The target is a DUF3168 domain-containing protein from Actinomycetes, possibly a single domain of it.

Target sequence: MTGPLPVPVDVVELVLGVLRPLLAACPEPVLAGLKVSTETGHGPQGGPPSLPWLRLTEEGHTWRWPAVQRVVLRLTCWHRTDHDAKAAVGLALALLCTLRGTRGLLDAEPIAGPIAAPDPHTRKPLATATVAVHVRTPARP

Starting nanobody, numbered sequentially along the chain: QVQLVESGGGLVQPGRSLRLSCAASGYTGTPLAMAWYRQAPGKQRELVASILIGDLTNYADSVKGRFTISRDNGKNTVYLQMNSLKPEDTAVYYCNVDNSDYWGQGTQVTVSS

A model of the two together, with the target as the first chain:
């Protein structure tokens, strides 16, 4: 095999690696103790082990060979109230959208939310938003 | 290897000013977040101020209006201008980049009559 080989990156992990330091650097009380992950399955009824908790999940992935991946991410936050869940999701969404051209993240465009609704399994307040991100696919040398 | 070197601390009287600097070496690219933390004896390390990519700044309530965080464009250096210092600001000050596990030795700030 000769020449560069583009290989898709795990965009959810890339975005997780970006959101964690940004959120940790914000002193807003609504973010105090916030955990950010791709998993929640160790808490009561399959919910989060603690509050507040922000989960990133992938809802769609299109690779425009060879250079660009488009991923739809869902941001889900469990919190102590609907208002706080929406505020936390809103801050995460806003921070992600400021990162145009950073760490291979070309842009982020909001699609829906933040919208609050109770978690049907745990009954804890939660809010969700969705965002489309475009990422430059790196090439293996 | 990322290395963080804090400087600019000292012993000062209440009401005076200090400017802290932190240089991050071994870091490639532009940091997403640079921050100052402080830790007083017997207390947990707490966030004092942060500056995010795009120059969005955040401050702890206890320092708003007195402290100013800034960074040098083109360098991985963050500054903390501390005005109107109070005895309650006495602590070791640490910088951090991208919420990493790497910490420097910190710089001691002591505010005392």

All structures and effects described here come from computation, not from experiment.

Q: Can the L52W variant out-bind the starting design, which serves as the first baseline?

A: No, it is predicted to fall far short. The binder's Leu52, in CDR2, rests against the target's helical Leu22, whereas the tryptophan variant has no reliably modelled binding position. The broad double ring may fit this site poorly. Leu52 stays.

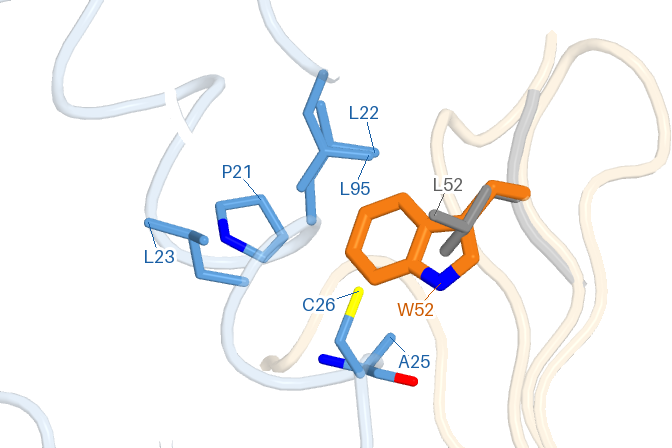
L52W is overlaid on the earlier pose near target Leu22, Ala25 and Leu95, with the old side chain gray, the new one orange and target residues blue. In every panel, a dashed line is a polar contact in that particular model; a bond that most other predictions lack is treated as absent in the text.

Q: What is the binding consequence of D98L?

A: Predicted binding is greatly reduced. Asp98, in the binder's CDR3, lies against target Pro21 and forms a salt bridge with target Arg103. With leucine, the complex cannot be modelled with confidence. Leucine cannot pair with a positive charge, so losing the bridge is the likely cause. The baseline is unchanged.

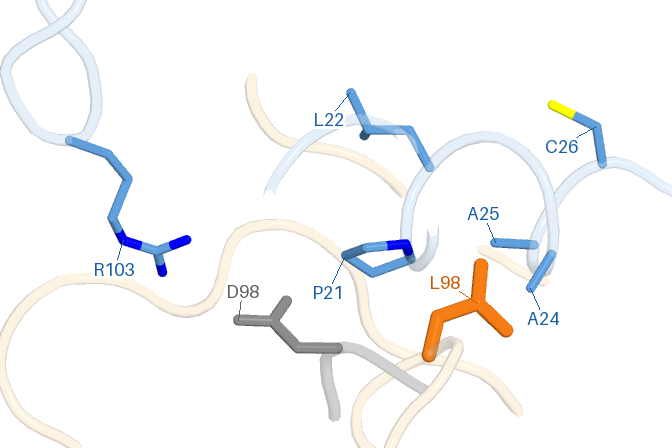
D98L is overlaid on the earlier pose near target Pro21 and Arg103.

Q: How does L32N+S50A alter the interaction with the target?

A: The modelled interaction is sharply diminished. In the baseline, CDR1's Leu32 contacts target Val18, Leu22 and Arg103, while CDR2's Ser50 touches target Ala25 and hydrogen-bonds to its backbone. No dependable pose emerges for the variant. Asparagine brings a polar group to a largely hydrophobic patch and alanine lacks serine's hydroxyl, so either could be responsible. Neither is kept.

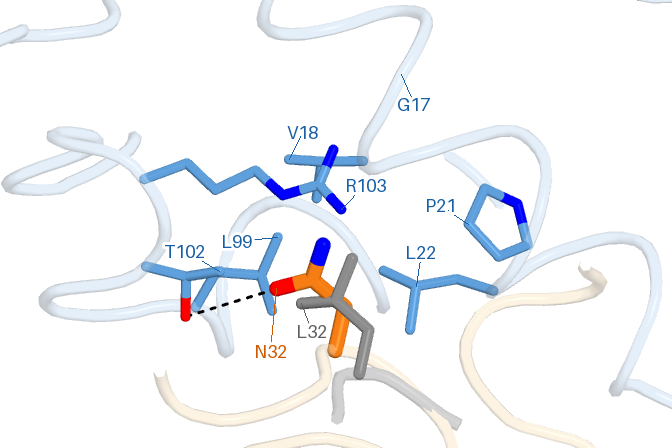
L32N is shown with target Val18, Pro21, Leu22 and Arg103.

Q: Can the P31I variant out-bind the baseline?

A: Yes, it is predicted to. The binder's Pro31, in CDR1, only grazes target Arg103, and Ile31 makes no lasting contact with the target. The hydrogen bond from binder Tyr27 to Arg103 also disappears, so the contacts do not explain the gain. Removing proline's backbone constraint may let the loop settle differently. P31I joins the baseline.

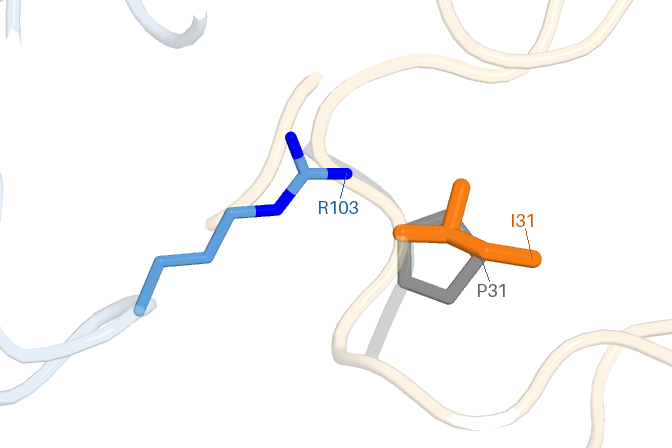
P31I is shown with target Arg103.

Q: What does S50V+L56I mean for binding?

A: Binding is expected to be much weaker. Both positions are in CDR2, where Ser50 bonds to the backbone of target Ala25 and Leu56 just brushes target Leu95. The variant cannot be placed reliably on the target. Valine, like alanine earlier, cannot make serine's hydrogen bond, which makes position 50 a suspect, but this step cannot separate the two replacements. Both are dropped.

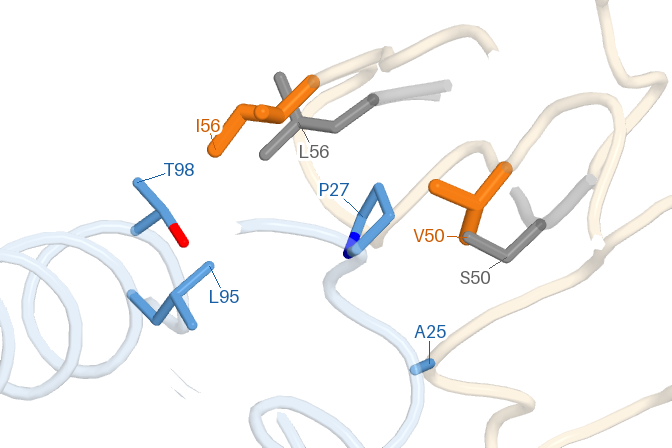
S50V+L56I is shown with target Ala25, Pro27, Leu95 and Thr98.

Q: How does L52S+I53S change the interaction?

A: It is predicted to weaken severely. In the baseline's CDR2, Leu52 covers target Leu22 and Ile53 leans on target Thr102. With serine at both positions, the binding position becomes uncertain. Small polar side chains probably leave too little hydrophobic surface to meet the target, though the share of each replacement is unknown. The baseline stands.

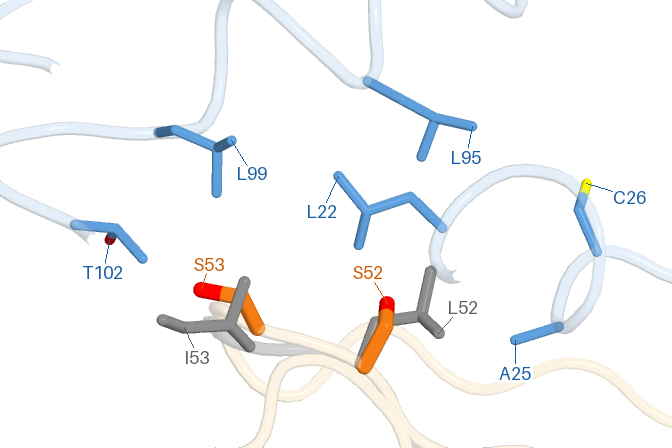
L52S+I53S is shown with target Leu22, Leu95, Leu99 and Thr102.

Q: Can the G29E variant bind more tightly than the baseline?

A: Yes, according to the prediction. Gly29, in the binder's CDR1, has no side chain and no consistent contact with the target. Glu29 lies along target Arg103 and forms a salt bridge with it. This loop arginine already pairs with binder Asp98, and it appears to welcome another acidic partner. G29E is carried forward alongside P31I.

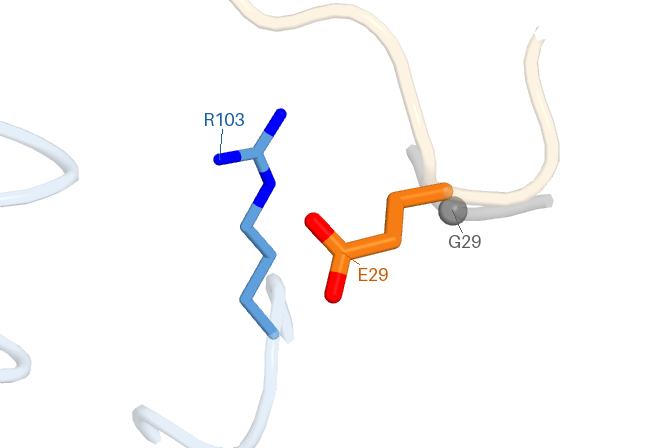
G29E is shown with target Arg103.

Q: What is the consequence of Y59N for binding?

A: Predicted binding is essentially unaltered. The binder's Tyr59, in CDR2, only skims target Pro27, and Asn59 does the same. The position seems too peripheral for this change in size and polarity to matter. The baseline keeps Tyr59.

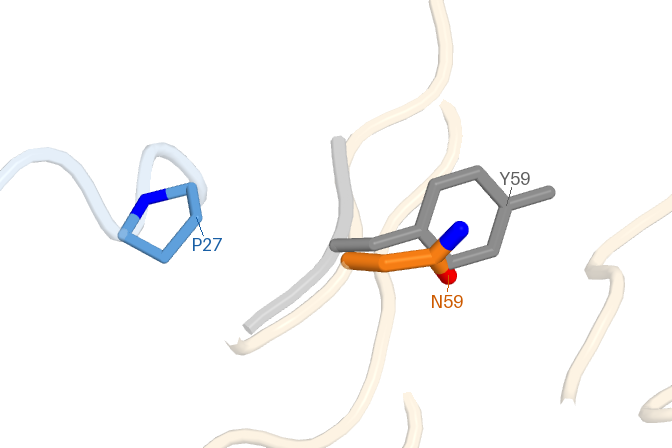
Y59N is shown with target Pro27.

Q: How does A33V affect the interaction?

A: The computed interaction is diminished. Ala33, in the binder's CDR1, lightly touches target Pro21 and Ala25, while Val33 presses against both and against Leu22. Binder Asn99 gains contact with Pro21, but binder Leu32 and Asp98 lose theirs. The larger, branched side chain may be pushing its neighbours off the target helix, so more contact at one position need not help overall. Ala33 stays.

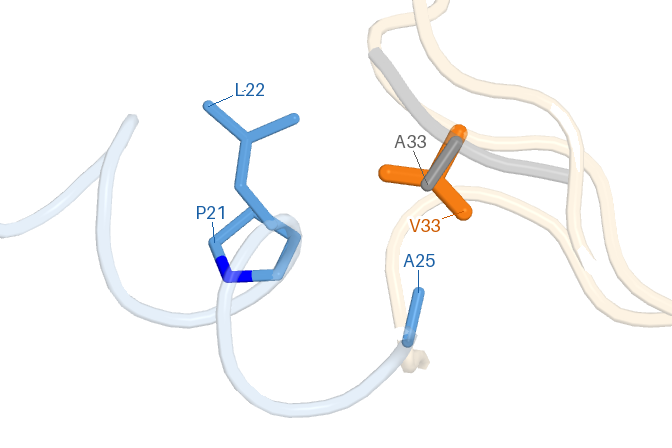
A33V is shown with target Pro21, Leu22 and Ala25.

Q: Can the L52Y+N58M variant out-bind the baseline?

A: Yes, it is modelled to bind more strongly. Where the binder's Leu52 meets only target Leu22, Tyr52 nestles against Leu22, Ala25 and Leu95 and hydrogen-bonds to the backbone of Leu22, Ala25 and Cys26. Also in CDR2, Met58 keeps Asn58's contact with target Pro27 and adds Cys26. Binder Ile53 loses touch with target Thr102.

Tyrosine plausibly suits this site because its ring covers hydrophobic residues while its hydroxyl reaches the backbone where the helix ends. Tryptophan has a different shape and no hydroxyl, and serine lacks the reach. Flexible, nonpolar methionine seems a good match for the adjoining loop. Neither replacement can be credited alone, and both enter the baseline.

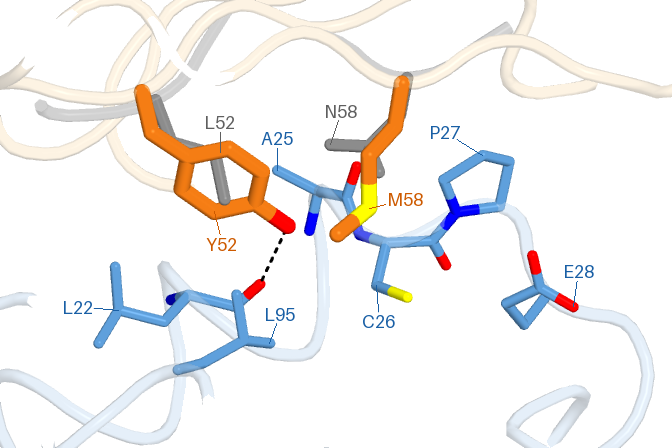
L52Y+N58M is shown with target Leu22, Ala25, Cys26, Pro27 and Leu95.

Q: What does M58F do to binding?

A: Predicted binding is reduced. The binder's Phe58 retains methionine's contacts with target Cys26 and Pro27 and extends to Glu28 and Leu95. However, binder Tyr52 loses its hydrogen bond to the Ala25 backbone, and binder Leu32 comes away from target Pro21. The rigid ring may disturb the fit of the rest of the interface. Met58 is retained.

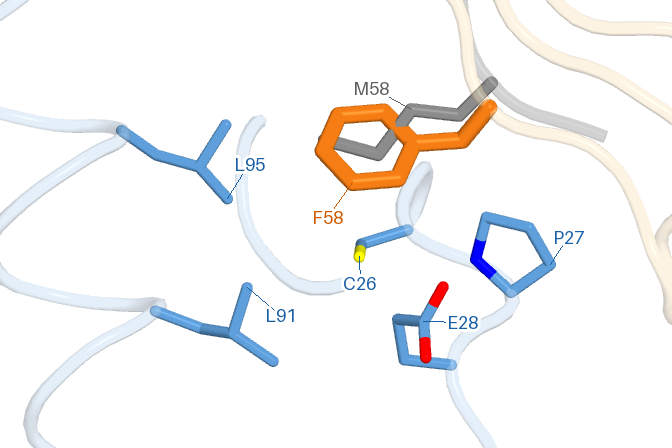
M58F is shown with target Cys26, Pro27, Glu28 and Leu95.

Q: How does E29G alter the interaction?

A: The modelled interaction is greatly diminished. Returning to glycine removes binder Glu29's packing and salt bridge with target Arg103, and the nanobody shifts position. Its Thr30 loses a backbone hydrogen bond to Arg103. Its Leu32 leaves target Val18 and Arg103 for Leu22 and Ala25, and its Ala33 also settles on Ala25. This single replacement suggests that Glu29 holds CDR1 in place against the arginine. Glu29 stays.

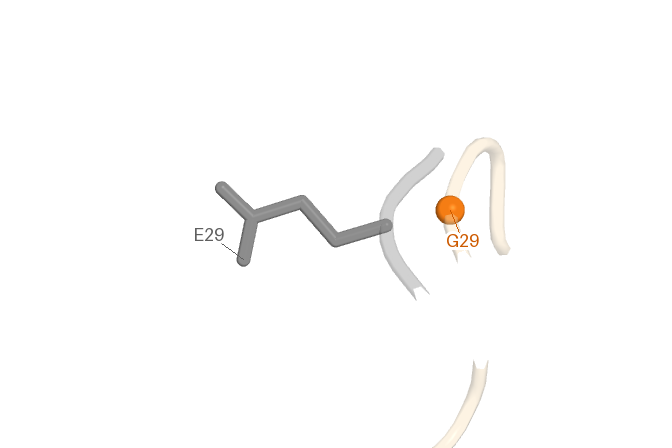
E29G is shown with the earlier binder overlaid on the variant's pose, with no target residue near enough to be drawn.

Q: Can the E29D+L32I variant outdo the baseline?

A: No, its predicted binding is far weaker. In the baseline, Glu29 pairs with target Arg103 and Leu32 sits against target Val18, Pro21 and Arg103. The variant yields no trustworthy pose, although both replacements are conservative. Aspartate keeps the charge but is shorter, and isoleucine stays hydrophobic but branches closer to the backbone. Reach, shape or both may be at fault, and neither replacement is kept.

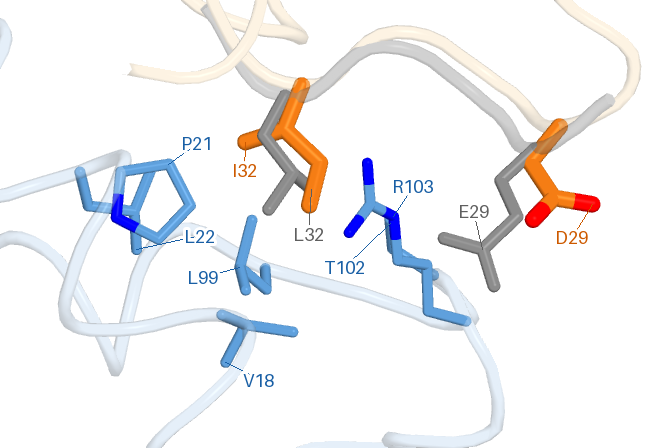
E29D+L32I is overlaid on the earlier pose near target Val18, Pro21 and Arg103.

Q: What is the binding consequence of L32W?

A: Binding is expected to drop steeply. Like leucine, the binder's Trp32 contacts target Val18 and Pro21, but it trades Arg103 for Leu22 and Thr102, and the pose moves. Binder Ala33, Tyr52 and Leu56 gain contacts with target Ala25, Cys26 and Thr98, respectively. Meanwhile, binder Glu29 and Thr30 both lose their hold on Arg103. The bulky ring seems to pry CDR1 away from the arginine, a loss the new packing does not repay. Leu32 stays.

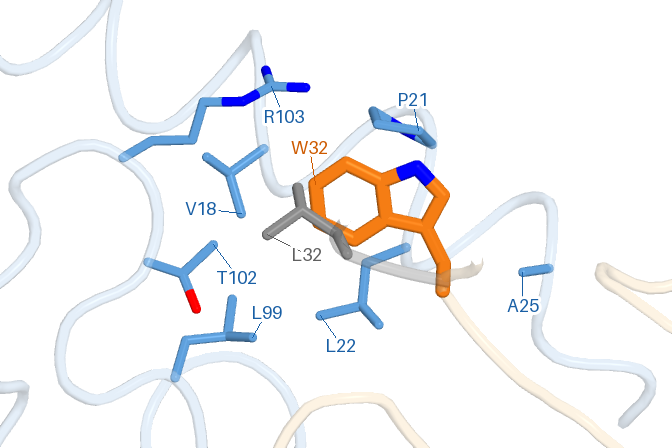
L32W is shown with target Val18, Pro21, Leu22, Thr102 and Arg103.

Q: How does L32W+D98L affect the interaction?

A: The predicted interaction is drastically weakened. In the baseline, Leu32 and Asp98 both touch target Pro21 and Arg103, with Asp98 supplying a salt bridge. The variant has no credible modelled pose. Each replacement is strongly unfavourable alone, and together they probably undermine the grip on Arg103 from both CDR1 and CDR3. The baseline is unchanged.

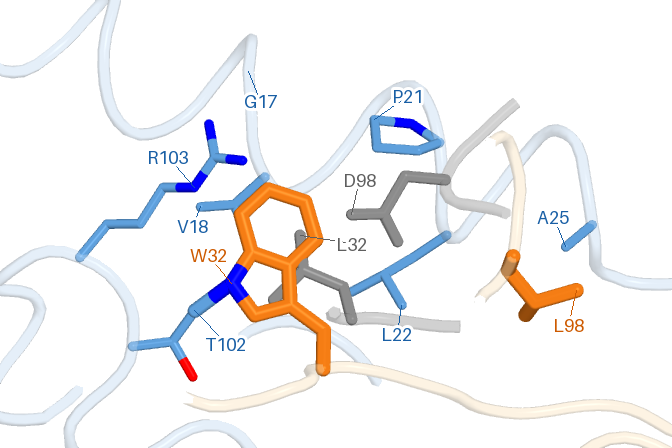
L32W+D98L is overlaid or modelled near target Val18, Pro21 and Arg103.

The best design overall carries G29E+P31I+L52Y+N58M. It has a confidently modelled interface and is predicted to bind far better than the starting nanobody.

Its sequence is: QVQLVESGGGLVQPGRSLRLSCAASGYTETILAMAWYRQAPGKQRELVASIYIGDLTMYADSVKGRFTISRDNGKNTVYLQMNSLKPEDTAVYYCNVDNSDYWGQGTQVTVSS

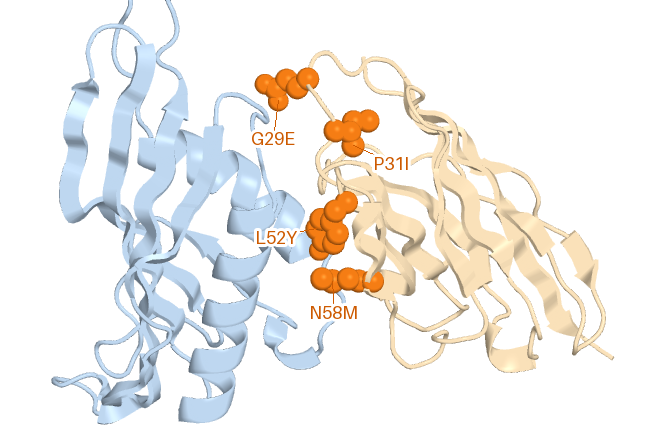
The whole final complex is shown with the target pale blue, the binder pale orange and the side chains that differ from the start as orange spheres.

The predictions favour a binder that holds target Arg103 between acidic side chains, Glu29 and Asp98, supported by a backbone hydrogen bond from Thr30. Along the target helix, they favour leucine at binder position 32 against Val18 and Pro21, a small alanine at 33, and Asn99 beside target Ala24. Isoleucine is preferred to proline at binder position 31, for reasons the contacts leave open.

Where that helix runs into the Cys26 and Pro27 loop, the favoured arrangement combines hydrogen bonds to the target backbone, from binder Ser50 and Tyr52, with nonpolar cover from Tyr52, Met58 and framework Leu47. The evidence for Ser50 and Tyr52 comes from paired replacements, and binder position 59 appears to matter little.

The predictions argue against removing either acid, and against tryptophan at 32 or 52, valine at 33 and phenylalanine at 58. Extra bulk that adds local contacts is disfavoured when it costs the binder its existing hold on target Arg103, Pro21 or the Ala25 backbone.